A methionine sits amid a run of leucines on one helix of the target, a PA2169 family four-helix-bundle protein from Dyella, and a minibinder of 63 residues lays two helices along that stretch. Every structure and every binding effect described here comes from computation, with nothing measured.

Target sequence: MPVAQRHYDIRVLNRLISLTLDSAEQYSQAMGDARSAELTQVLRIRCRERLALSARLRDQVDAIGGDPKDDGSLVAPLQRAMSNLYYVLHEGDWAVVEEVDRREGLLKQKYCDVLQEGHLSPQPRETVLGAYETIQSAREELAKLKRIFRRGHR

Starting binder: DDRDERLYRILSAALKVLLVLAAAAPRADDDDDDDDDGGDGSEIRAATEFVLRVLLALLYYRD

A model of the two together, with the target as the first chain:
């Protein structure tokens, strides 16, 4: 593998690791604001899932000789503070679901952008694609929850 | 009583955002070409504008 290609793969994978860890922390934060036991359990499952996805990405970085990132993005504390403010302003499970969906949409878009650029080596790309499919499936399930809580909100 | 506690919670949450913004501002990399890693100055600016609007609303409606 050319040195420039490996450096690109590592940089992109580490960025996605960071964002995926931010997502795990978002789900953990949202559990503290959820009231329904059913919603709390969904959020817990998603948190564990995001940690597992980040671990697979970190394994891929190890496999190509990189140093895998183990922490979230620099703006994650700001994002958490903004989410907390949102939850205080808009109390209720509908607010939790809406905020989680908004942030998951941003994560999904980043994965999509990386995959559409087409520059990843085959093995890193396969790992990223698997994670993307998991995120996409989870977001489709979240859309069902949004409809339930939107009806109850209105 | 419940209103006062809710206003306090809103104020506390808004001040937390400001503290995080203040800690991040000198280290923000607003010319970084990574467009969504959180070093983006537009995200910091949007958060600042929103929290200031919340604080101004609290000042106008406390009575």

The methionine is Met82, and with Leu78, Leu85, Val88 and Leu89 it gives the target a hydrophobic stripe. The binder's first helix meets it with Ile10, Ala13, Val17, Val20 and Leu21, and the second with Ala47, Phe50 and Val54. Around the edge, binder Arg6 and Arg9 pair with target Glu91, and binder Glu43 hydrogen-bonds to target Gln79. All edits are to the binder, and each mutant is compared with the parent sequence, meaning the best design up to that point.

We begin with p.Arg9Ile + p.Gly38Leu. Arg9, on the first helix, forms a salt bridge with target Glu91, while Gly38, on the second, only grazes target Arg15. The prediction marks this as probably a neutral change. Ile9 now rests on target Val88, and Leu38 on Leu74 and Val75. The added hydrophobic contact may offset the lost salt bridge, and the parent sequence stays as it is.

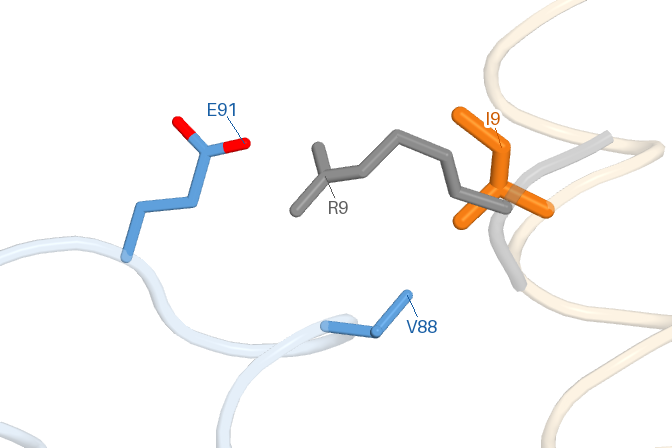
Close-up of p.Arg9Ile with target Val88 and Glu91, showing the old side chain in gray, the new one in orange and the target's residues in blue. Here and below, any dashes link polar atoms that lie close in one sampled model; the description keeps to bonds found in a majority of the models.

In p.Ala28Val + p.Gly39Glu, neither original residue, one on each helix, has a lasting contact with the target. The binder bearing these edits is predicted to stick better, and it becomes the parent sequence. Val28 still makes no steady contact, but Glu39 forms salt bridges with target Arg15 and Lys110. An acid between two basic groups is the likeliest explanation, although the edits are not tested separately.

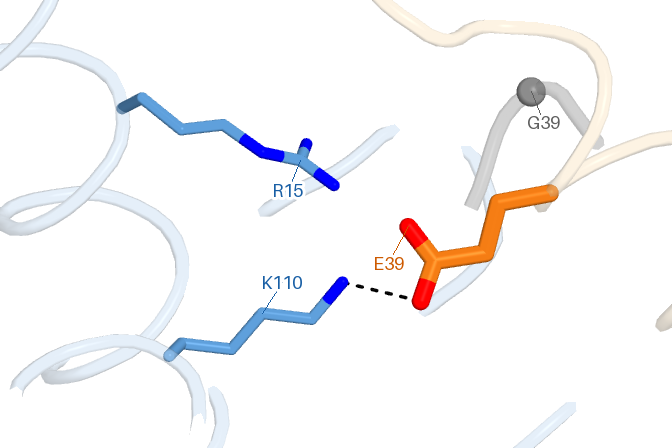
The p.Gly39Glu edit beside target Arg15 and Lys110, with the two binders superposed.

Next comes p.Leu21Glu + p.Phe50His. Leu21 lies against target Leu78, and Phe50 spans Met82, Leu85 and Leu89. When the pair is introduced, predicted binding is greatly weakened, and the binder can no longer be placed with confidence. Both edits bring polar groups to the stripe, where they would probably shed water without finding a partner.

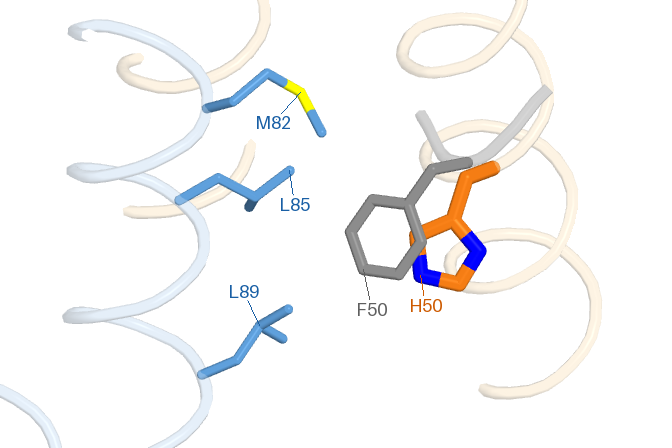
The p.Phe50His edit, superposed on the parent complex, with target Met82, Leu85 and Leu89.

The edits p.Arg9Phe + p.Phe50Leu replace an arginine paired with target Glu91 and the ring that covers Met82, Leu85 and Leu89. The computed outcome is a steep decline, with no reliable binding mode. A salt bridge is removed and a central side chain shortened at once, so this mutant alone cannot tell us which matters.

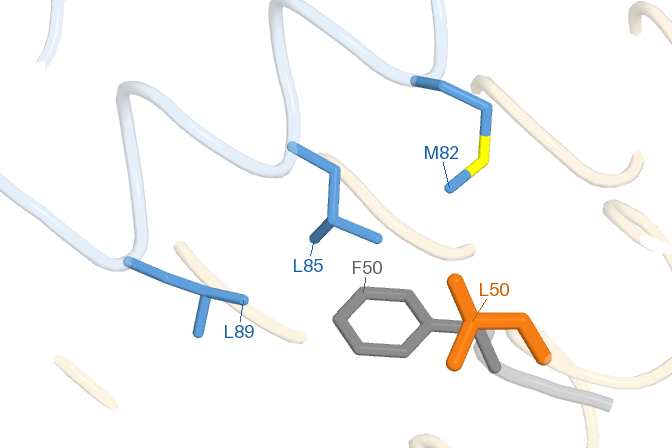
Close-up of p.Phe50Leu with target Met82, Leu85 and Leu89.

With p.Leu21Arg + p.Ala47Arg we replace two neighbors of target Leu78, of which Ala47 also touches Met82. The prediction is a much worse binder, and no convincing complex emerges. Long, charged side chains are probably hard to accommodate on this hydrophobic surface, especially in the space of an alanine.

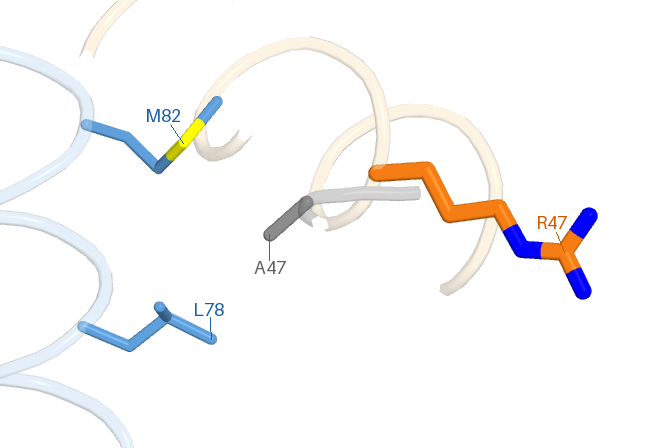
The p.Ala47Arg edit, superposed on the parent complex, with target Leu78 and Met82.

The pair p.Arg6Tyr + p.Val20Trp acts on the first helix. Arg6 hydrogen-bonds to the backbone of target Val88 and Leu89 and pairs with Glu91, while Val20 sits on Pro77 and Leu78. This mutant is expected to stick less well than the parent sequence. Tyr6 retains only the hydrogen bond to Leu89. Trp20 adds target Val75 to its contacts, but binder Val17 loses Leu85, so the large ring may be wedging the helix away.

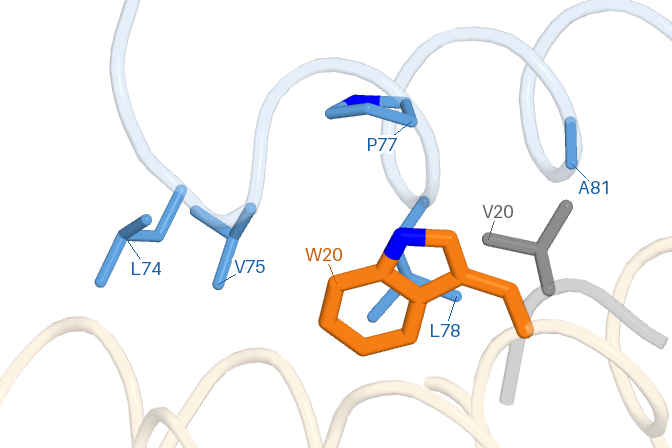
Close-up of p.Val20Trp with target Leu74, Val75, Pro77, Leu78 and Ala81.

In p.Leu21Ala + p.Phe50Leu, the side chain on target Leu78 and the one across Met82, Leu85 and Leu89 both shrink. Predicted binding is left essentially unchanged, and the parent sequence is kept. Ala21 still reaches Leu78, and Leu50 holds Met82 and Leu85 while giving up Leu89. Smaller hydrophobic residues seem adequate here. That casts suspicion on Phe9, or its combination with Leu50, in the earlier p.Arg9Phe + p.Phe50Leu mutant.

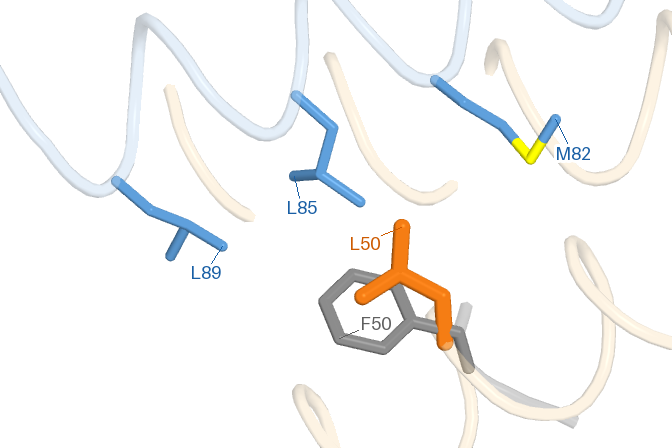
Close-up of p.Phe50Leu with target Met82, Leu85 and Leu89.

Two polar positions change in p.Arg9Asn + p.Glu43Asn. Arg9 pairs with target Glu91, and Glu43, on the second helix, both leans on and hydrogen-bonds to Gln79. The modelled result is a sharp decline, leaving the binder without a dependable position. Asparagine may be too short to replace these contacts, and it is also a poor helix former.

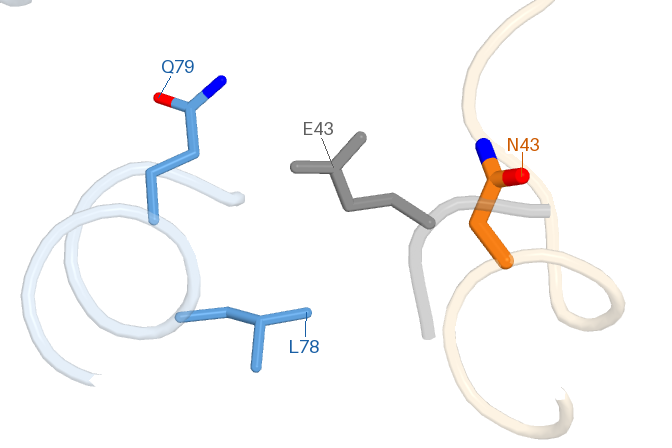
Close-up of p.Glu43Asn with target Leu78 and Gln79.

Now take p.Tyr8Arg + p.Val20Ala, both on the first helix. Tyr8 has no regular partner on the target, and Val20 touches Pro77 and Leu78. By the prediction this is probably a better binder, and both edits enter the parent sequence. Arg8 likewise makes no steady contact, and Ala20 keeps only Leu78. Elsewhere, binder Arg27 settles on target Leu74 and binder Asp40 forms a salt bridge with Arg15. The smaller residue may let this end of the binder seat more closely, though Arg8 could contribute indirectly.

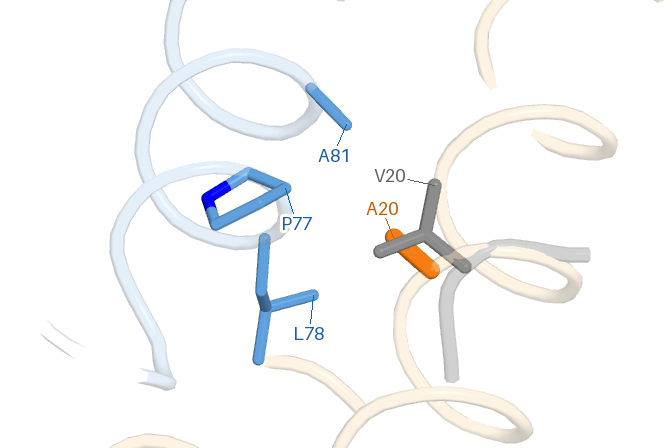
Close-up of p.Val20Ala with target Pro77, Leu78 and Ala81.

The edits p.Leu21Tyr + p.Ala47His put rings in place of two residues on target Leu78, with Ala47 also touching Met82. The resulting binder is predicted to hold less well. Tyr21 stays on Leu78, but His47 retains only Met82. Binder Ala13 gains target Val88, while Glu43 stops packing against Gln79 and Phe50 loses Leu89, which suggests that the extra bulk displaces the second helix.

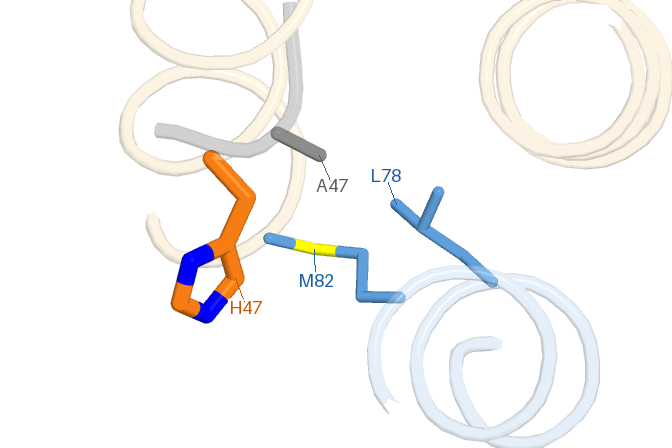
Close-up of p.Ala47His with target Leu78 and Met82.

In p.Arg27Glu + p.Glu43Asp, the outgoing arginine lies on target Leu74 and the outgoing glutamate engages Gln79. With these edits, computed binding is weakened. Glu27 hardly reaches Leu74. Asp43 keeps the hydrogen bond to Gln79 but packs against Val75 instead, and binder Ala13 picks up Val88. Poorer cover of Leu74 is a plausible cost, as is the shorter, less helix-friendly aspartate.

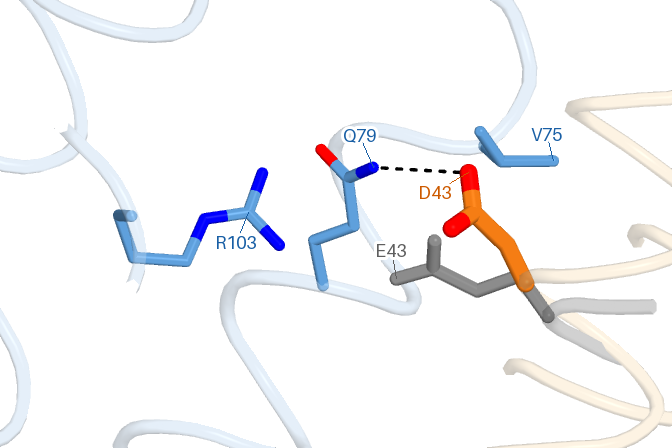
Close-up of p.Glu43Asp with target Val75, Gln79 and Arg103.

The following mutant is p.Ala14Ile + p.Phe50Met. Ala14, on the first helix, just brushes target Leu85, and Phe50 covers Met82, Leu85 and Leu89. The outcome is no real change in predicted binding, so neither edit is kept. Ile14 packs against Leu85, Met50 trades Leu89 for Tyr86, and binder Val54 takes up Leu89. A flexible hydrophobic chain can apparently stand in for the ring when the stripe stays covered.

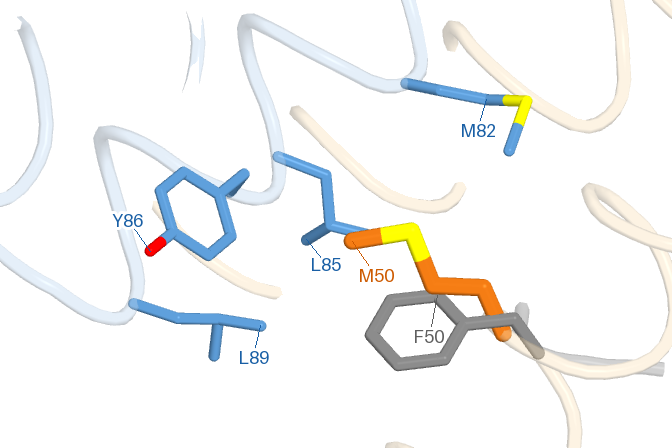
Close-up of p.Phe50Met with target Met82, Leu85, Tyr86 and Leu89.

With p.Ala20Gly + p.Ile44Phe, both changes are near target Leu78, which Ala20 packs against and Ile44, on the second helix, scarcely meets. The prediction is a far worse binder, with no trustworthy placement. Glycine removes a contact and may loosen the first helix, while phenylalanine may crowd the second. Either could be responsible.

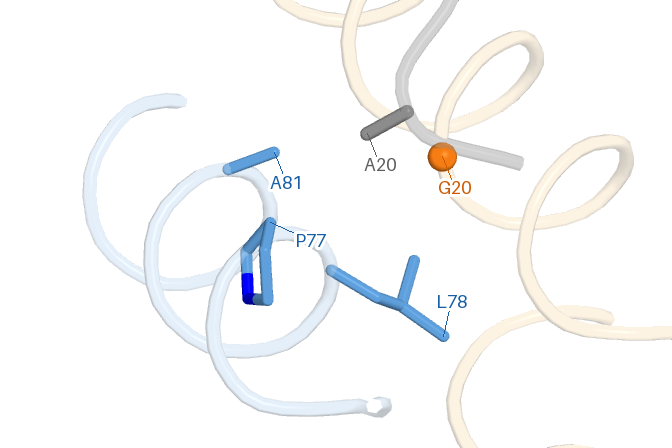
Close-up of p.Ala20Gly with target Pro77, Leu78 and Ala81.

The pair p.Leu21Ile + p.Asp40Phe alters the leucine on target Leu78 and an aspartate that pairs with Arg15 and touches Val75. This binder is expected to stick about as well as the parent sequence, which stands. Ile21 nearly loses Leu78, and Phe40 lies on Leu74 and Val75. Binder Glu43 moves its packing from target Gln79 to Val75, and Ala13 gains Val88. New hydrophobic contact seems roughly to repay the lost salt bridge.

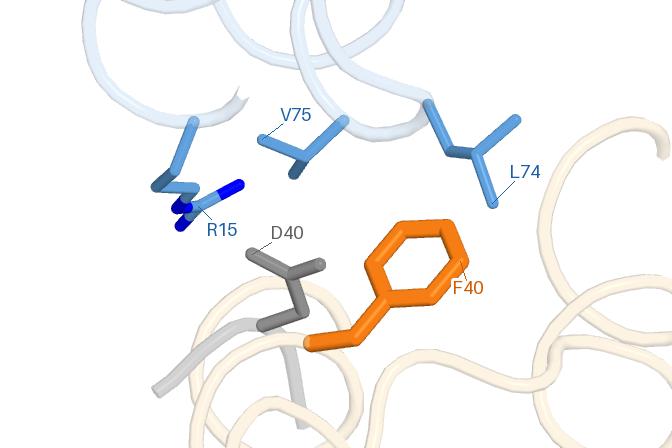
Close-up of p.Asp40Phe with target Arg15, Leu74 and Val75.

Two charges are removed by p.Arg6Met + p.Glu43Gln. Arg6 engages target Glu91 and the backbone of Val88 and Leu89, and Glu43 engages Gln79. Modelled binding stays much the same, and the edits are not carried forward. Met6 only skims Val88 and Glu91, while Gln43 preserves both the hydrogen bond and the packing with Gln79. Position 43 appears not to need a charge, and the polar contacts of Arg6 seem dispensable in this setting.

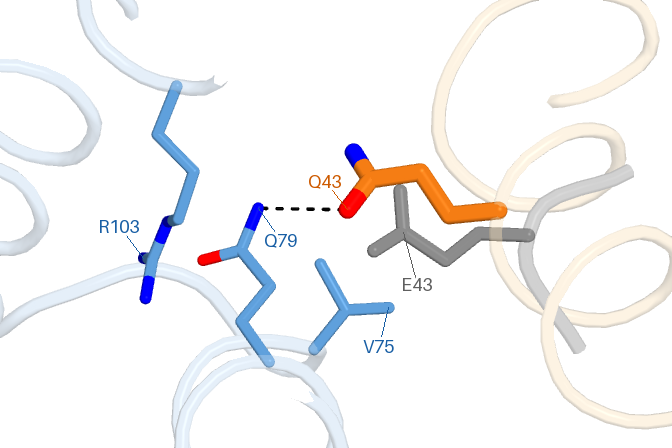
Close-up of p.Glu43Gln with target Val75, Gln79 and Arg103.

The edits p.Val17Leu + p.Phe50Trp enlarge the middle of the interface, where Val17 touches target Ala81, Met82 and Leu85 and Phe50 touches Met82, Leu85 and Leu89. The predicted outcome is a large decline. Leu17 loses Leu85, Trp50 loses Met82, and binder Glu43 no longer hydrogen-bonds to Gln79. These bigger side chains reach less of the target, probably because they prop the surfaces apart.

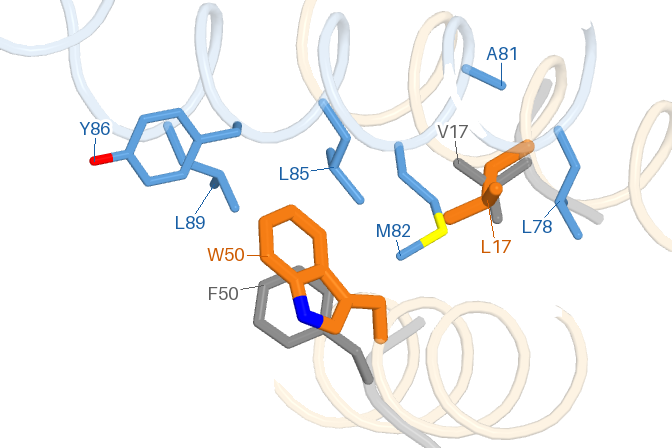
Close-up of p.Val17Leu + p.Phe50Trp with target Leu78, Ala81, Met82, Leu85, Tyr86 and Leu89.

In p.Glu43Ile + p.Ala47Gly, the changes lie one turn apart on the second helix. Glu43 hydrogen-bonds to and leans on target Gln79, and Ala47 touches Leu78 and Met82. The prediction points to a better binder, which takes over as the parent sequence. Ile43 packs against Val75, Leu78 and Gln79, while Gly47 only grazes Met82. Binder Glu39 adds packing with target Lys110, and Phe50 with Tyr86. Isoleucine probably suits this largely hydrophobic spot and glycine may allow a closer approach, but their shares cannot be separated.

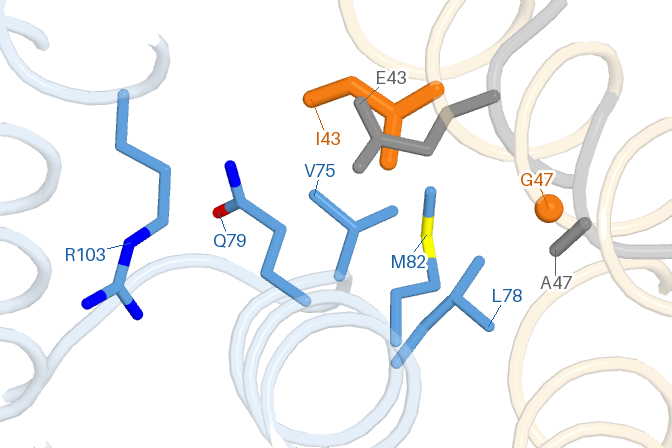
Close-up of p.Glu43Ile + p.Ala47Gly with target Val75, Leu78, Gln79, Met82 and Arg103.

Then comes p.Val17Phe + p.Asp36Tyr. Val17 sits on target Ala81, Met82 and Leu85, and Asp36, on the second helix, lies against Arg15 and forms a salt bridge with it. The mutant is predicted to stick far less well, and its position on the target becomes uncertain. A ring at position 17 may overfill the site, as leucine perhaps did, and the tyrosine also gives up a charge pair.

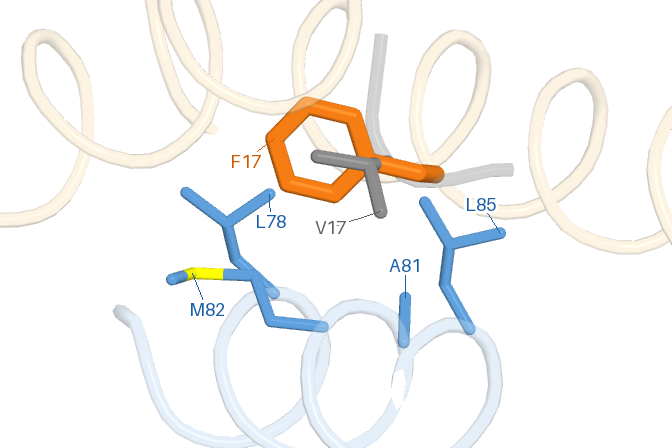
Close-up of p.Val17Phe with target Leu78, Ala81, Met82 and Leu85.

The pair p.Ala20Ile + p.Arg27Glu replaces the first helix's contacts from Ala20 to target Leu78 and from Arg27 to Leu74. Computed binding is severely weakened, with no credible complex. Isoleucine restores bulk where alanine seemed to fit well, and Glu27 has already appeared in one mutant predicted to be weaker, so both may contribute.

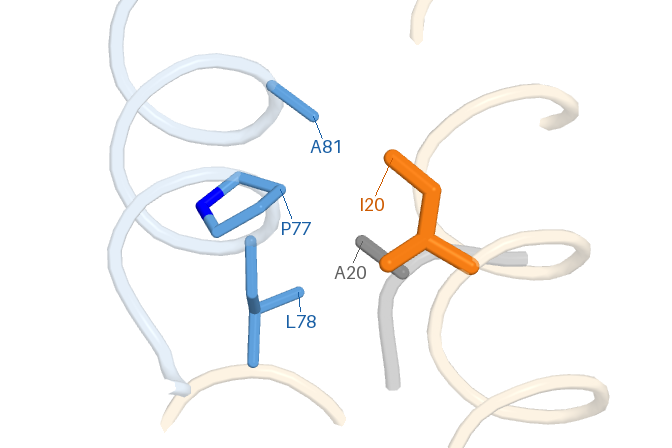
Close-up of p.Ala20Ile with target Pro77, Leu78 and Ala81.

The best design overall carries p.Tyr8Arg + p.Val20Ala + p.Ala28Val + p.Gly39Glu + p.Glu43Ile + p.Ala47Gly. It is predicted to bind far better than the starting binder, and its interface is modelled with confidence.

Final binder: DDRDERLRRILSAALKVLLALAAAAPRVDDDDDDDDDGEDGSIIRAGTEFVLRVLLALLYYRD

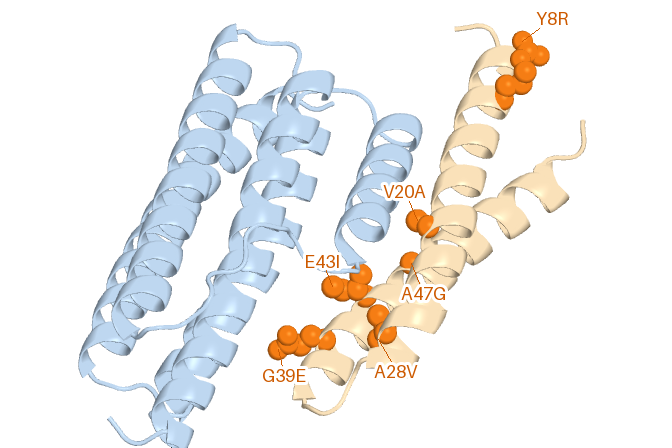
The whole final complex, with the target in pale blue, the binder in pale orange and the side chains that differ from the start as orange spheres.

The predictions favor a close, hydrophobic fit along the target's stripe from Leu78 to Leu89, carried by binder Ile10, Ala13, Val17, Ala20, Leu21 and Phe50. Position 17 does best as valine, position 20 as alanine, and position 47 as glycine alongside an isoleucine at 43 that covers target Val75, Leu78 and Gln79. There is more latitude at position 50, where leucine and methionine appear in neutral mutants, and at 21, where alanine and isoleucine do.

At the edges, the predictions favor acids at binder positions 36, 39 and 40 facing target Arg15, with Glu39 also reaching Lys110, and they favor keeping Arg27 on Leu74. Binder Arg6 and Arg9 pair with target Glu91, although each of these salt bridges, like that of Asp40, is lost in a mutant with little predicted cost. Since every edit comes with a partner, the cautions are inferences: avoid charged or polar groups against the stripe, added bulk at positions 17, 20 and 47, tryptophan at 50, and glutamate at 27.